# Binding a strand edge and its neighbouring helices on an S1 motif protein

The target was an S1 motif domain-containing protein from Sulfolobaceae, possibly one domain of a longer chain. Its site posed a mixed chemical problem: an exposed strand edge needing backbone hydrogen bonds, nonpolar side chains beside it, and acidic and basic groups around the rim.

Target sequence: MFFDDFQVGQKWESKGRTITDADVVIFTGMTGALNPLFLDEEYGKKTRFKGRIVPGLLTASIAVGLTYQLSSDPFGEGFVALTRLEMDAKRPVKIGDTLKAVIEVTDKKEREKDGRVYLTIRTLNQLGEEVMTLKMEILCNKRS

Starting binder, a 63-residue minibinder: GMTASVEMKDPKYEDMEEEAEEFLREQADKVSSVFEMMMAAEQFLDFNGIDAIDVTITVEEDD

Predicted starting complex, target first:
């Protein structure tokens, strides 16, 4: 979407996405985050989480990915850059959890050649509990 | 310029906020994106045994 296409108060809800063991293996292998909390179930069982947990940044990446799948394509044509990200992990995410994103345009600030768009992505699990909130500032071109 | 702030939700980690932000200042010249800086923040948490649920991390690319 271009800057001009966003409206403050605009909302989307994504489809669900179940987190698999393969997701964690691929993410940790790609990033080097080879922590036993993500990869060793016997280790995880001895923690307060009582099993492996999904890396916080993987949850964030999936939530952003769910936003890409919206028919309106917020991060498509016109998107320039992510200029600010606040990540607030609220609850642990487990392998087998199903995540859904609720996306809202909270503000927009016009500039001379482009503009800044502010998004909040609330990530919910299968129980309707919020597991993560992302606050994003993106830079978008104008249509003209 | 890249900047980061770290807010610890658990009082037992409050002394770690300055240490985290100092580490991230050292990384700022080595990263090229908000996402890479967020990865550096997660590495600090992992190295110090701090769970992401105990922290709010904000990364911003300055004008």
């Amino acid at each position: 979407m271009f800057f001009d296409d966003f409206q403050v108060g605009q909302k989307w809800e994504s489809k669900g996405r179940t987190i698999t063991d393969a997701d964690v293996v691929i993410f940790t292998g790609m990033t080097g985050a080879l922590n036993p909390l993500f990869l060793d179930e016997e280790y995880g069982k001895k923690t307060r989480f009582k099993g492996r947990i999904v890396p916080g940044l993987l949850t964030a990446s999936i939530a952003v990915g769910l936003t890409y799948q919206l028919s309106s394509d917020p991060f498509g044509e016109g998107f320039v850059a992510l200029t600010r990200l606040e990540m607030d992990a609220k609850r642990p995410v487990k392998i087998g959890d199903t995540l859904k994103a609720v996306i809202e345009v909270t503000d927009k600030k016009e500039r001379e050649k482009d503009g800044r768009v502010y998004l909040t992505i609330r990530t919910l699990n299968q129980l309707g509990e919020e597991v993560m909130t992302l606050k994003m500032e993106i830079l978008c071109n104008k249509r003209s | 310029g890249m900047t980061a702030s770290v807010e610890m939700k658990d009082p037992k980690y409050e002394d770690m906020e300055e240490e985290a932000e100092e580490f991230l200042r050292e990384q700022a010249d080595k990263v090229s994106s908000v996402f890479e800086m967020m990865m550096a923040a997660e590495q600090f948490l992992d190295f110090n045994g701090i769970d992401a649920i105990d922290v709010t991390i904000t990364v911003e690319e300055d004008d």

All structures and outcomes here were computed, with a predicted interface rather than an experiment deciding each comparison.

At the start, the binder's second strand paired with the target's edge through backbone hydrogen bonds from Ile57, Val59 and Glu61 to target Met87, Leu85 and Thr83, respectively. Its second helix laid Val34, Met38, Met39 and Glu42 against the adjoining surface. Each mutant was made from, and compared with, the best design so far, called the working design. Residues are the binder's unless labelled as the target's.

## 1. Ile57Val/Glu60Pro

Predicted affinity fell sharply for Ile57Val/Glu60Pro, and no reliable complex emerged. Ile57 had paired with target Met87, while Glu60 had formed a salt bridge with target Arg84. Proline lacks an amide hydrogen and restricts the backbone, so it plausibly distorted the pairing strand, although the valine was not tested alone. The starting sequence remained the working design.

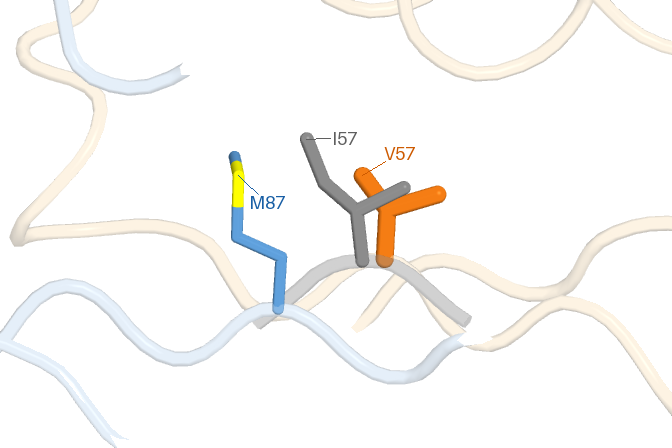
Ile57Val overlaid on the earlier pose near target Met87, with the old side chain gray, the new one orange and target residues blue. Each close-up shows one of several predicted models, with close polar atoms joined by dashes; the discussion ignores those that don't recur across predictions.

## 2. Glu42Gln/Gln43Asn

With Glu42Gln/Gln43Asn, predicted binding was improved. In the second helix, Gln42 kept the glutamate's packing against target Leu57 and added a hydrogen bond to that residue's backbone, as an amide readily can. Asn43 grazed target Thr31, where Gln43 had made no lasting contact. Elsewhere, Asp46 settled against target Phe38, while Asp51 lost its salt bridge to target Arg48. Both edits were carried forward.

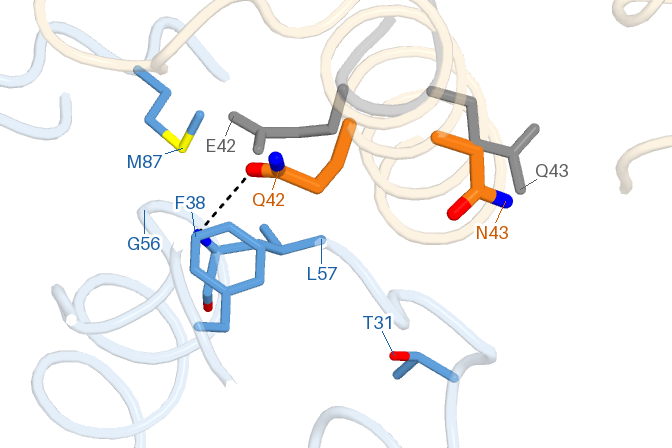
Glu42Gln/Gln43Asn with target Thr31, Phe38, Gly56, Leu57 and Met87.

## 3. Phe35Tyr/Met39Phe/Asp46Asn/Ile53Ala

The Phe35Tyr/Met39Phe/Asp46Asn/Ile53Ala mutant ranked far lower and could not be placed with confidence. Phe35 and Met39 had covered target Leu57, Asp46 had met target Asn35 and Phe38, and loop residue Ile53 had rested on target Phe49, Lys90, Arg91 and Pro92. Crowding along the helix or lost nonpolar surface in the loop could have been responsible. No edit was kept.

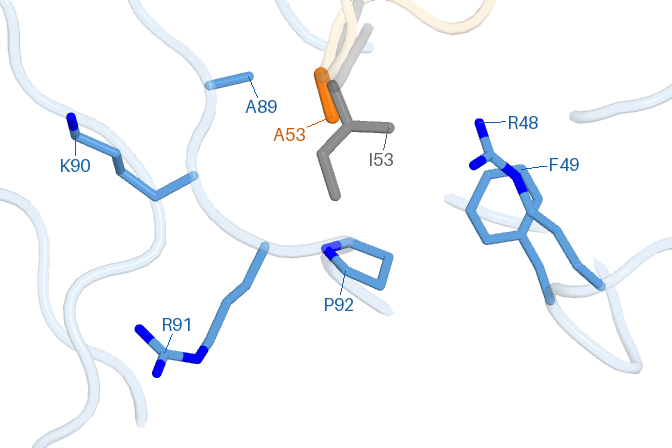
Ile53Ala overlaid on the earlier pose beside target Phe49, Arg91 and Pro92.

## 4. Asp46Ile/Glu60Leu

Asp46Ile/Glu60Leu was predicted to impair binding severely, leaving no dependable pose. Hydrocarbon replaced both the helix carboxylate near target Asn35 and the strand carboxylate paired with target Arg84. Neither new side chain could form hydrogen bonds, but which change mattered was unresolved. The working design stood.

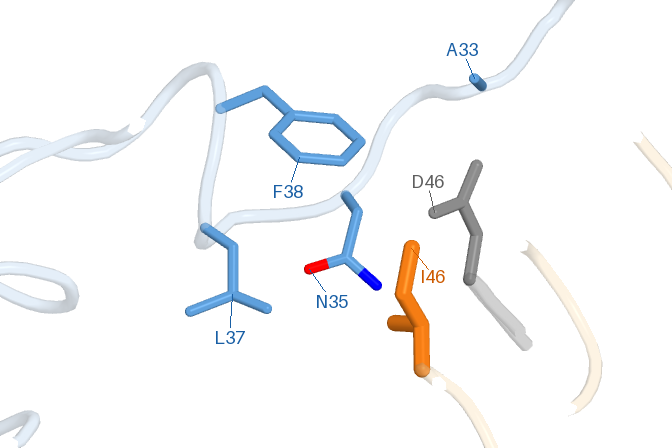
Asp46Ile near target Ala33, Asn35, Leu37 and Phe38.

## 5. Lys9Phe/Met39Phe/Gln42Asn/Asn43Asp

Lys9Phe/Met39Phe/Gln42Asn/Asn43Asp caused a steep fall in predicted affinity, with an uncertain binding position. Loop residue Lys9 had formed a salt bridge with target Asp88 and a hydrogen bond to the backbone of target Ala89, both impossible for a phenyl ring. The shorter Asn42 might also have failed to reach target Leu57, while the other edits put bulk and charge near target Thr31. The mutant was set aside.

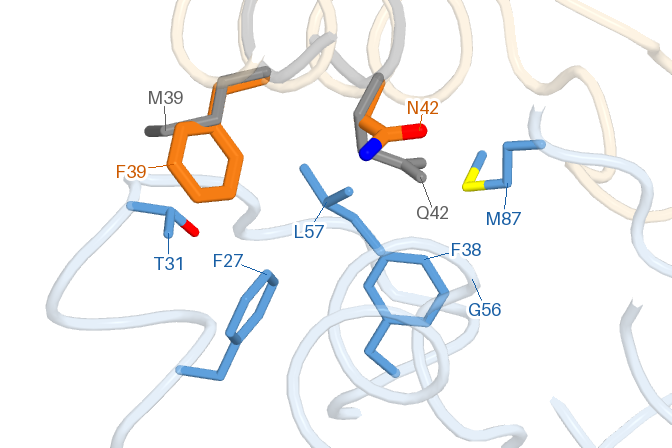
Gln42Asn and Met39Phe overlaid on the earlier pose near target Thr31, Gly56 and Leu57.

## 6. Asp51Ser/Ala52Ser/Thr56Val/Glu60Phe

Predicted affinity rose with Asp51Ser/Ala52Ser/Thr56Val/Glu60Phe. On the strand, Val56 traded threonine's hydrogen bond to target Asp88 for packing and still touched target Glu86. Phe60 lay against target Arg84 without the salt bridge; an aromatic ring can suit arginine's flat guanidinium group. The loop serines made only light contacts, and Ile53 shifted from target Lys90 to Ala89. No single edit could be credited, and all four entered the working design.

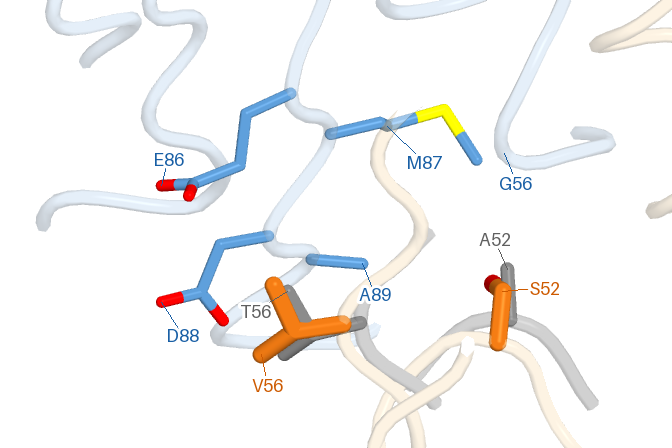
Thr56Val and Ala52Ser with target Gly56, Glu86, Asp88 and Ala89.

## 7. Gln42Asp/Thr58Tyr

Gln42Asp/Thr58Tyr greatly reduced predicted binding and gave no trustworthy arrangement. Aspartate may have been too short to reach the backbone of target Leu57 as Gln42 had. Tyrosine, meanwhile, put a large ring where the compact, strand-favoring Thr58 had fitted against target Arg84 and Glu86. Neither edit was retained.

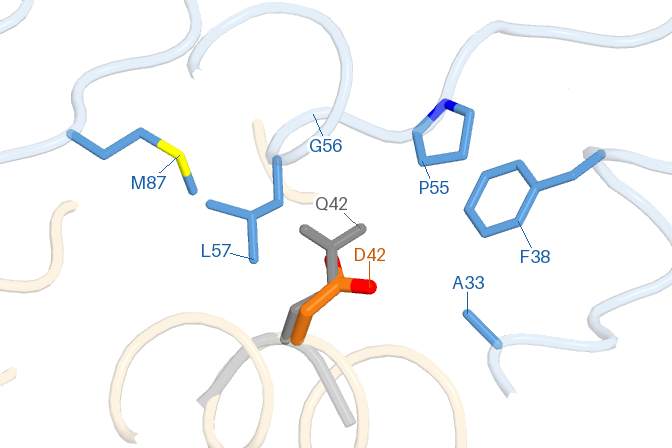
Gln42Asp overlaid on the earlier pose near target Pro55, Gly56 and Leu57.

## 8. Gln42Met/Val59Met

The Gln42Met/Val59Met mutant ranked much lower, although it still had a modelled pose. Met42 packed against target Leu57 and Met87 but gave up the hydrogen bond. Met59 kept the backbone pairing with target Leu85, though losing valine's branching may have made the strand less stable. The contacts did not explain so large a drop, and the working design was unchanged.

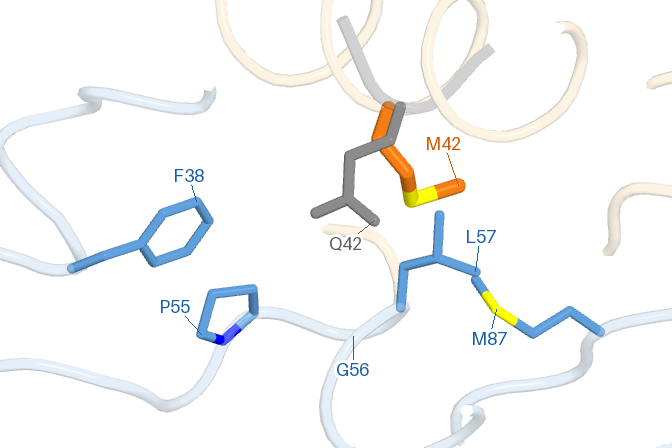
Gln42Met with target Phe38, Gly56, Leu57 and Met87.

## 9. Lys9Trp/Phe35Thr/Val55Met

For Lys9Trp/Phe35Thr/Val55Met, predicted affinity dropped heavily and the complex was poorly defined. Tryptophan removed the positive charge facing target Asp88, threonine shrank the side chain covering target Leu57, and methionine lengthened a strand residue that had only brushed target Met87, Asp88 and Ala89. The missing salt bridge was one plausible cause. The edits were discarded.

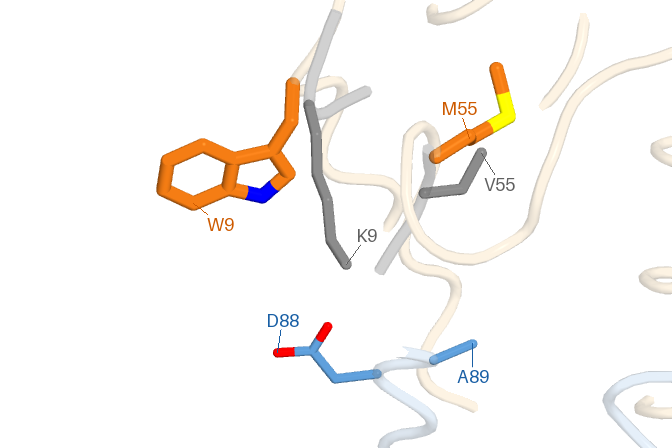
Lys9Trp and Val55Met overlaid on the earlier pose beside target Asp88 and Ala89.

## 10. Val34Met/Phe35Gln/Val56Phe

Val34Met/Phe35Gln/Val56Phe ranked far below the working design, with no credible placement. Val34 had nestled against target Leu82, Thr83 and Leu85, and Val56 against target Glu86 and Asp88. Longer side chains may have fitted these spots poorly, while Gln35 brought a polar group toward target Leu57. None was carried forward.

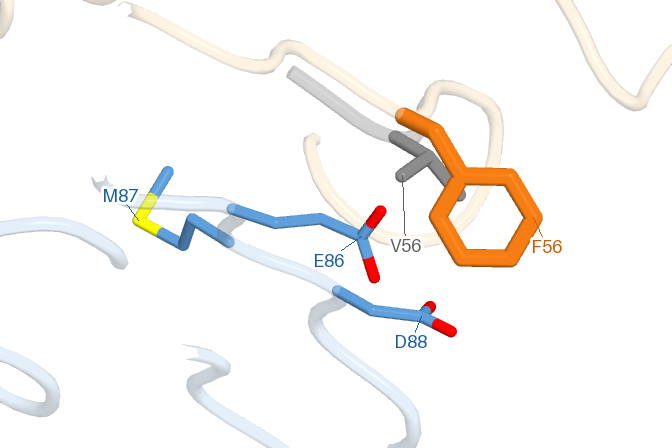
Val56Phe overlaid on the earlier pose with target Glu86, Met87 and Asp88.

## 11. Gln42Glu/Ile53Val

Gln42Glu/Ile53Val was predicted to improve binding. The restored Glu42 packed against target Leu57 and Met87 without glutamine's hydrogen bond, suggesting that this bond was dispensable. The smaller Val53 let go of target Ala89 but still offered a branched, nonpolar surface to target Phe49, Arg91 and Pro92. The contacts gave no clear reason for the gain. This mutant became the working design.

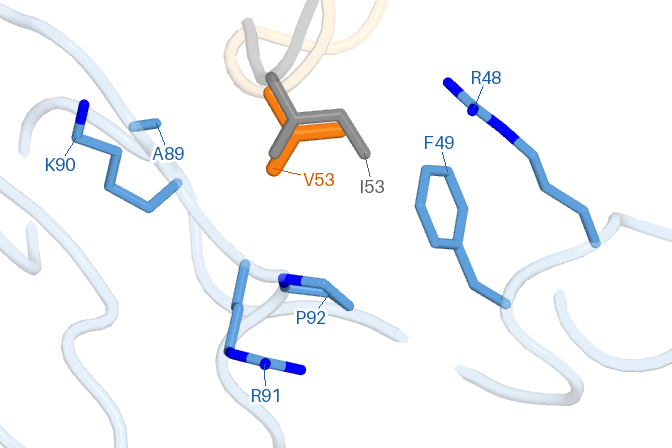
Ile53Val among target Phe49, Ala89, Arg91 and Pro92.

## 12. Glu42Phe/Ser51Leu/Thr58Asn

Predicted binding was strongly reduced by Glu42Phe/Ser51Leu/Thr58Asn, and no convincing pose remained. A rigid ring may have crowded target Leu57 and Met87, where Glu42 had fitted. Leucine also enlarged the loop residue touching target Phe49, and asparagine favors strands less than the threonine that had faced target Arg84 and Glu86. All three edits were dropped.

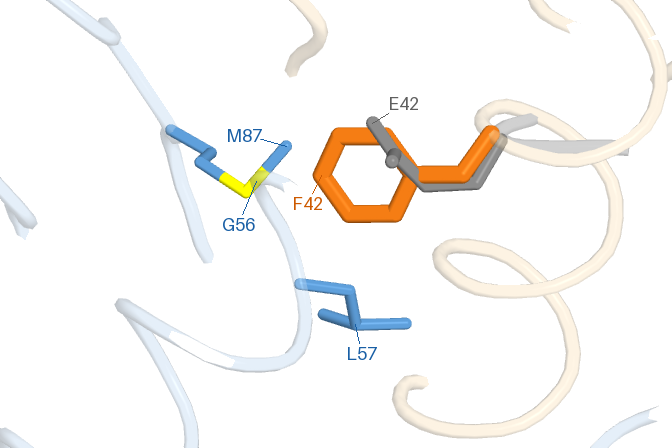
Glu42Phe overlaid on the earlier pose near target Gly56, Leu57 and Met87.

## 13. Ser5Lys/Met39Leu/Phe60Glu

The Ser5Lys/Met39Leu/Phe60Glu mutant ranked higher. Leu39 touched both target Thr31 and Leu57, whereas methionine had by then reached only the latter. Glu60 restored the salt bridge with target Arg84, and position 5, in the first strand, stayed clear of the target. Glu42 left target Met87 and gained hydrogen bonds to the backbone of target Gly56 and Leu57, while Asp46 loosened its contact with target Asn35. Packing and polar pairing may both have contributed. The edits were adopted together.

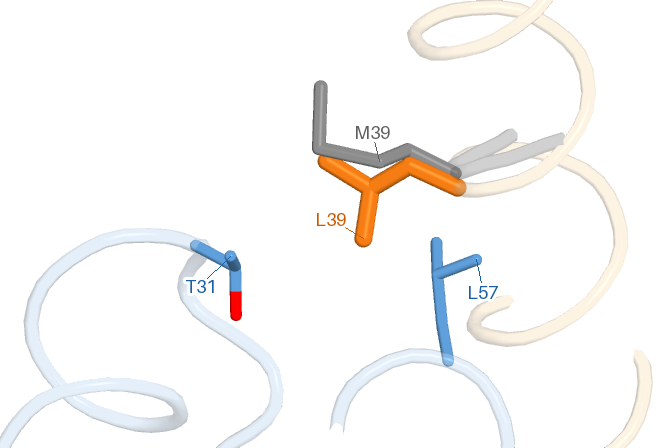
Met39Leu with target Thr31 and Leu57.

## 14. Lys9Asn/Glu60Asp

With Lys9Asn/Glu60Asp, predicted affinity fell a long way and the pose became unreliable. Asparagine could not supply lysine's charge to target Asp88. Aspartate kept its charge but had less reach toward target Arg84, and it favors strands less than glutamate. Both salt bridges may have suffered. The working design was retained.

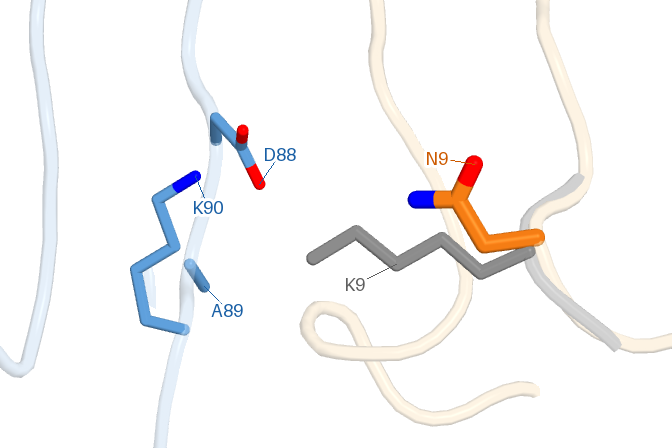
Lys9Asn overlaid on the earlier pose near target Asp88, Ala89 and Lys90.

## 15. Val34Ile/Phe35Val/Asp46Asn

Val34Ile/Phe35Val/Asp46Asn left predicted binding essentially unchanged. Ile34 preserved the packing against target Leu82, Thr83 and Leu85. Val35 only skimmed target Leu57 and Leu82, and Asn46 exchanged a backbone hydrogen bond with target Asn35 and packing on target Phe38 for glancing contacts. Glu42 also stopped packing against target Leu57. These helix positions seemed to allow some variation, but the edits were not kept.

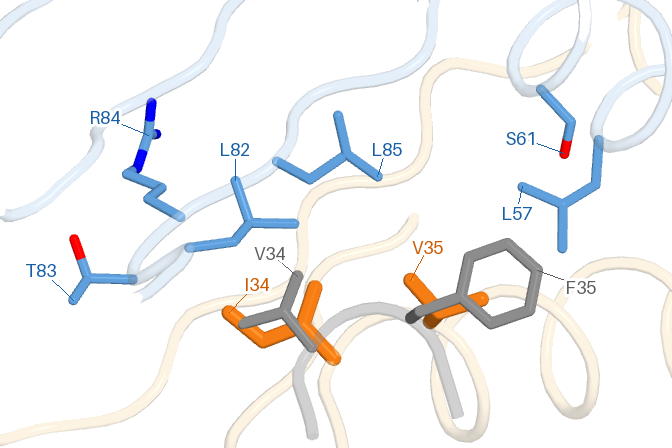
Val34Ile and Phe35Val with target Leu57, Leu82, Thr83 and Leu85.

## 16. Phe35Met/Glu42Arg

Phe35Met/Glu42Arg was predicted to impair binding. Met35 moved from target Leu57 to Leu82. Arg42 touched only target Met87, losing glutamate's packing and hydrogen bonds at target Gly56 and Leu57. A long, positive side chain probably suited that backbone less well than a carboxylate, though both edits withdrew from target Leu57. The working design stayed as it was.

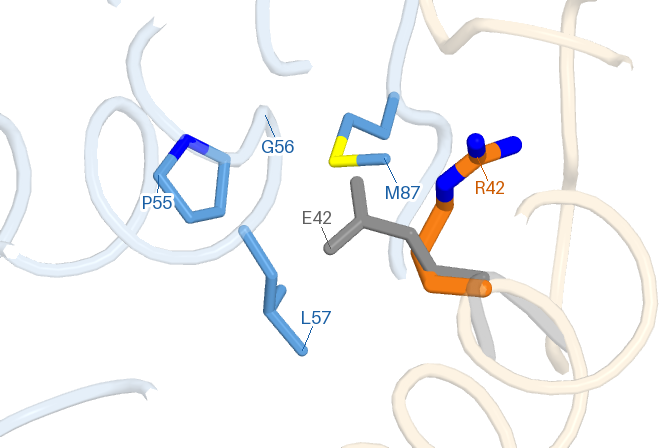
Glu42Arg with target Pro55, Gly56, Leu57 and Met87.

## What this target asked of a binder

Mutant 13 was the best overall, ranking far above the start with a confidently predicted interface. It carried Ser5Lys/Met39Leu/Gln43Asn/Asp51Ser/Ala52Ser/Ile53Val/Thr56Val, with positions 42 and 60 back at glutamate.

Final sequence: GMTAKVEMKDPKYEDMEEEAEEFLREQADKVSSVFEMMLAAENFLDFNGISSVDVVITVEEDD

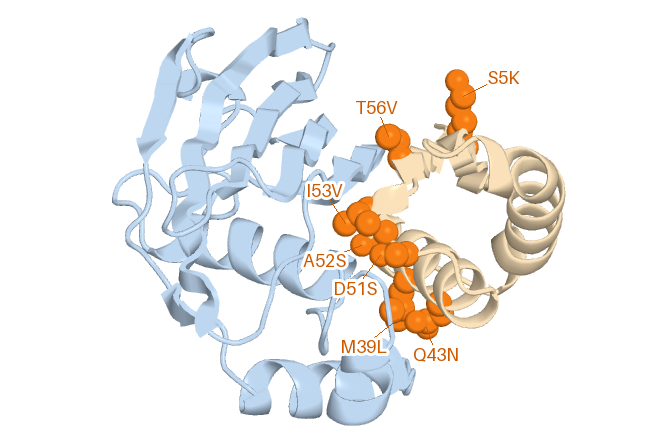
The final complex, with the target pale blue, the binder pale orange and side chains differing from the start as orange spheres.

The predictions favored an intact strand pairing Ile57, Val59 and Glu61 with the target's edge, flanked by compact, branched side chains at 56 and 58. Nonpolar helix residues covered the adjoining surface: valine or isoleucine at 34, Met38, and leucine or methionine at 39. Valine or isoleucine at 53 suited the patch around target Phe49 and Pro92.

Position 42 did best with glutamate or glutamine, long enough to reach the backbone at target Leu57. Around the rim, the predictions favored Lys9 against target Asp88 and Glu60 against target Arg84, although phenylalanine was also accommodated at 60. Asp54 paired with target Arg48, and Asp63 with target Arg111 and Arg116, but neither was varied.

Because edits always came in groups, the cautions are inferences. The predictions argued against replacing Lys9, putting proline in the pairing strand, adding aromatic bulk at 39, 56 or 58, and using shorter, nonpolar or positive side chains at 42.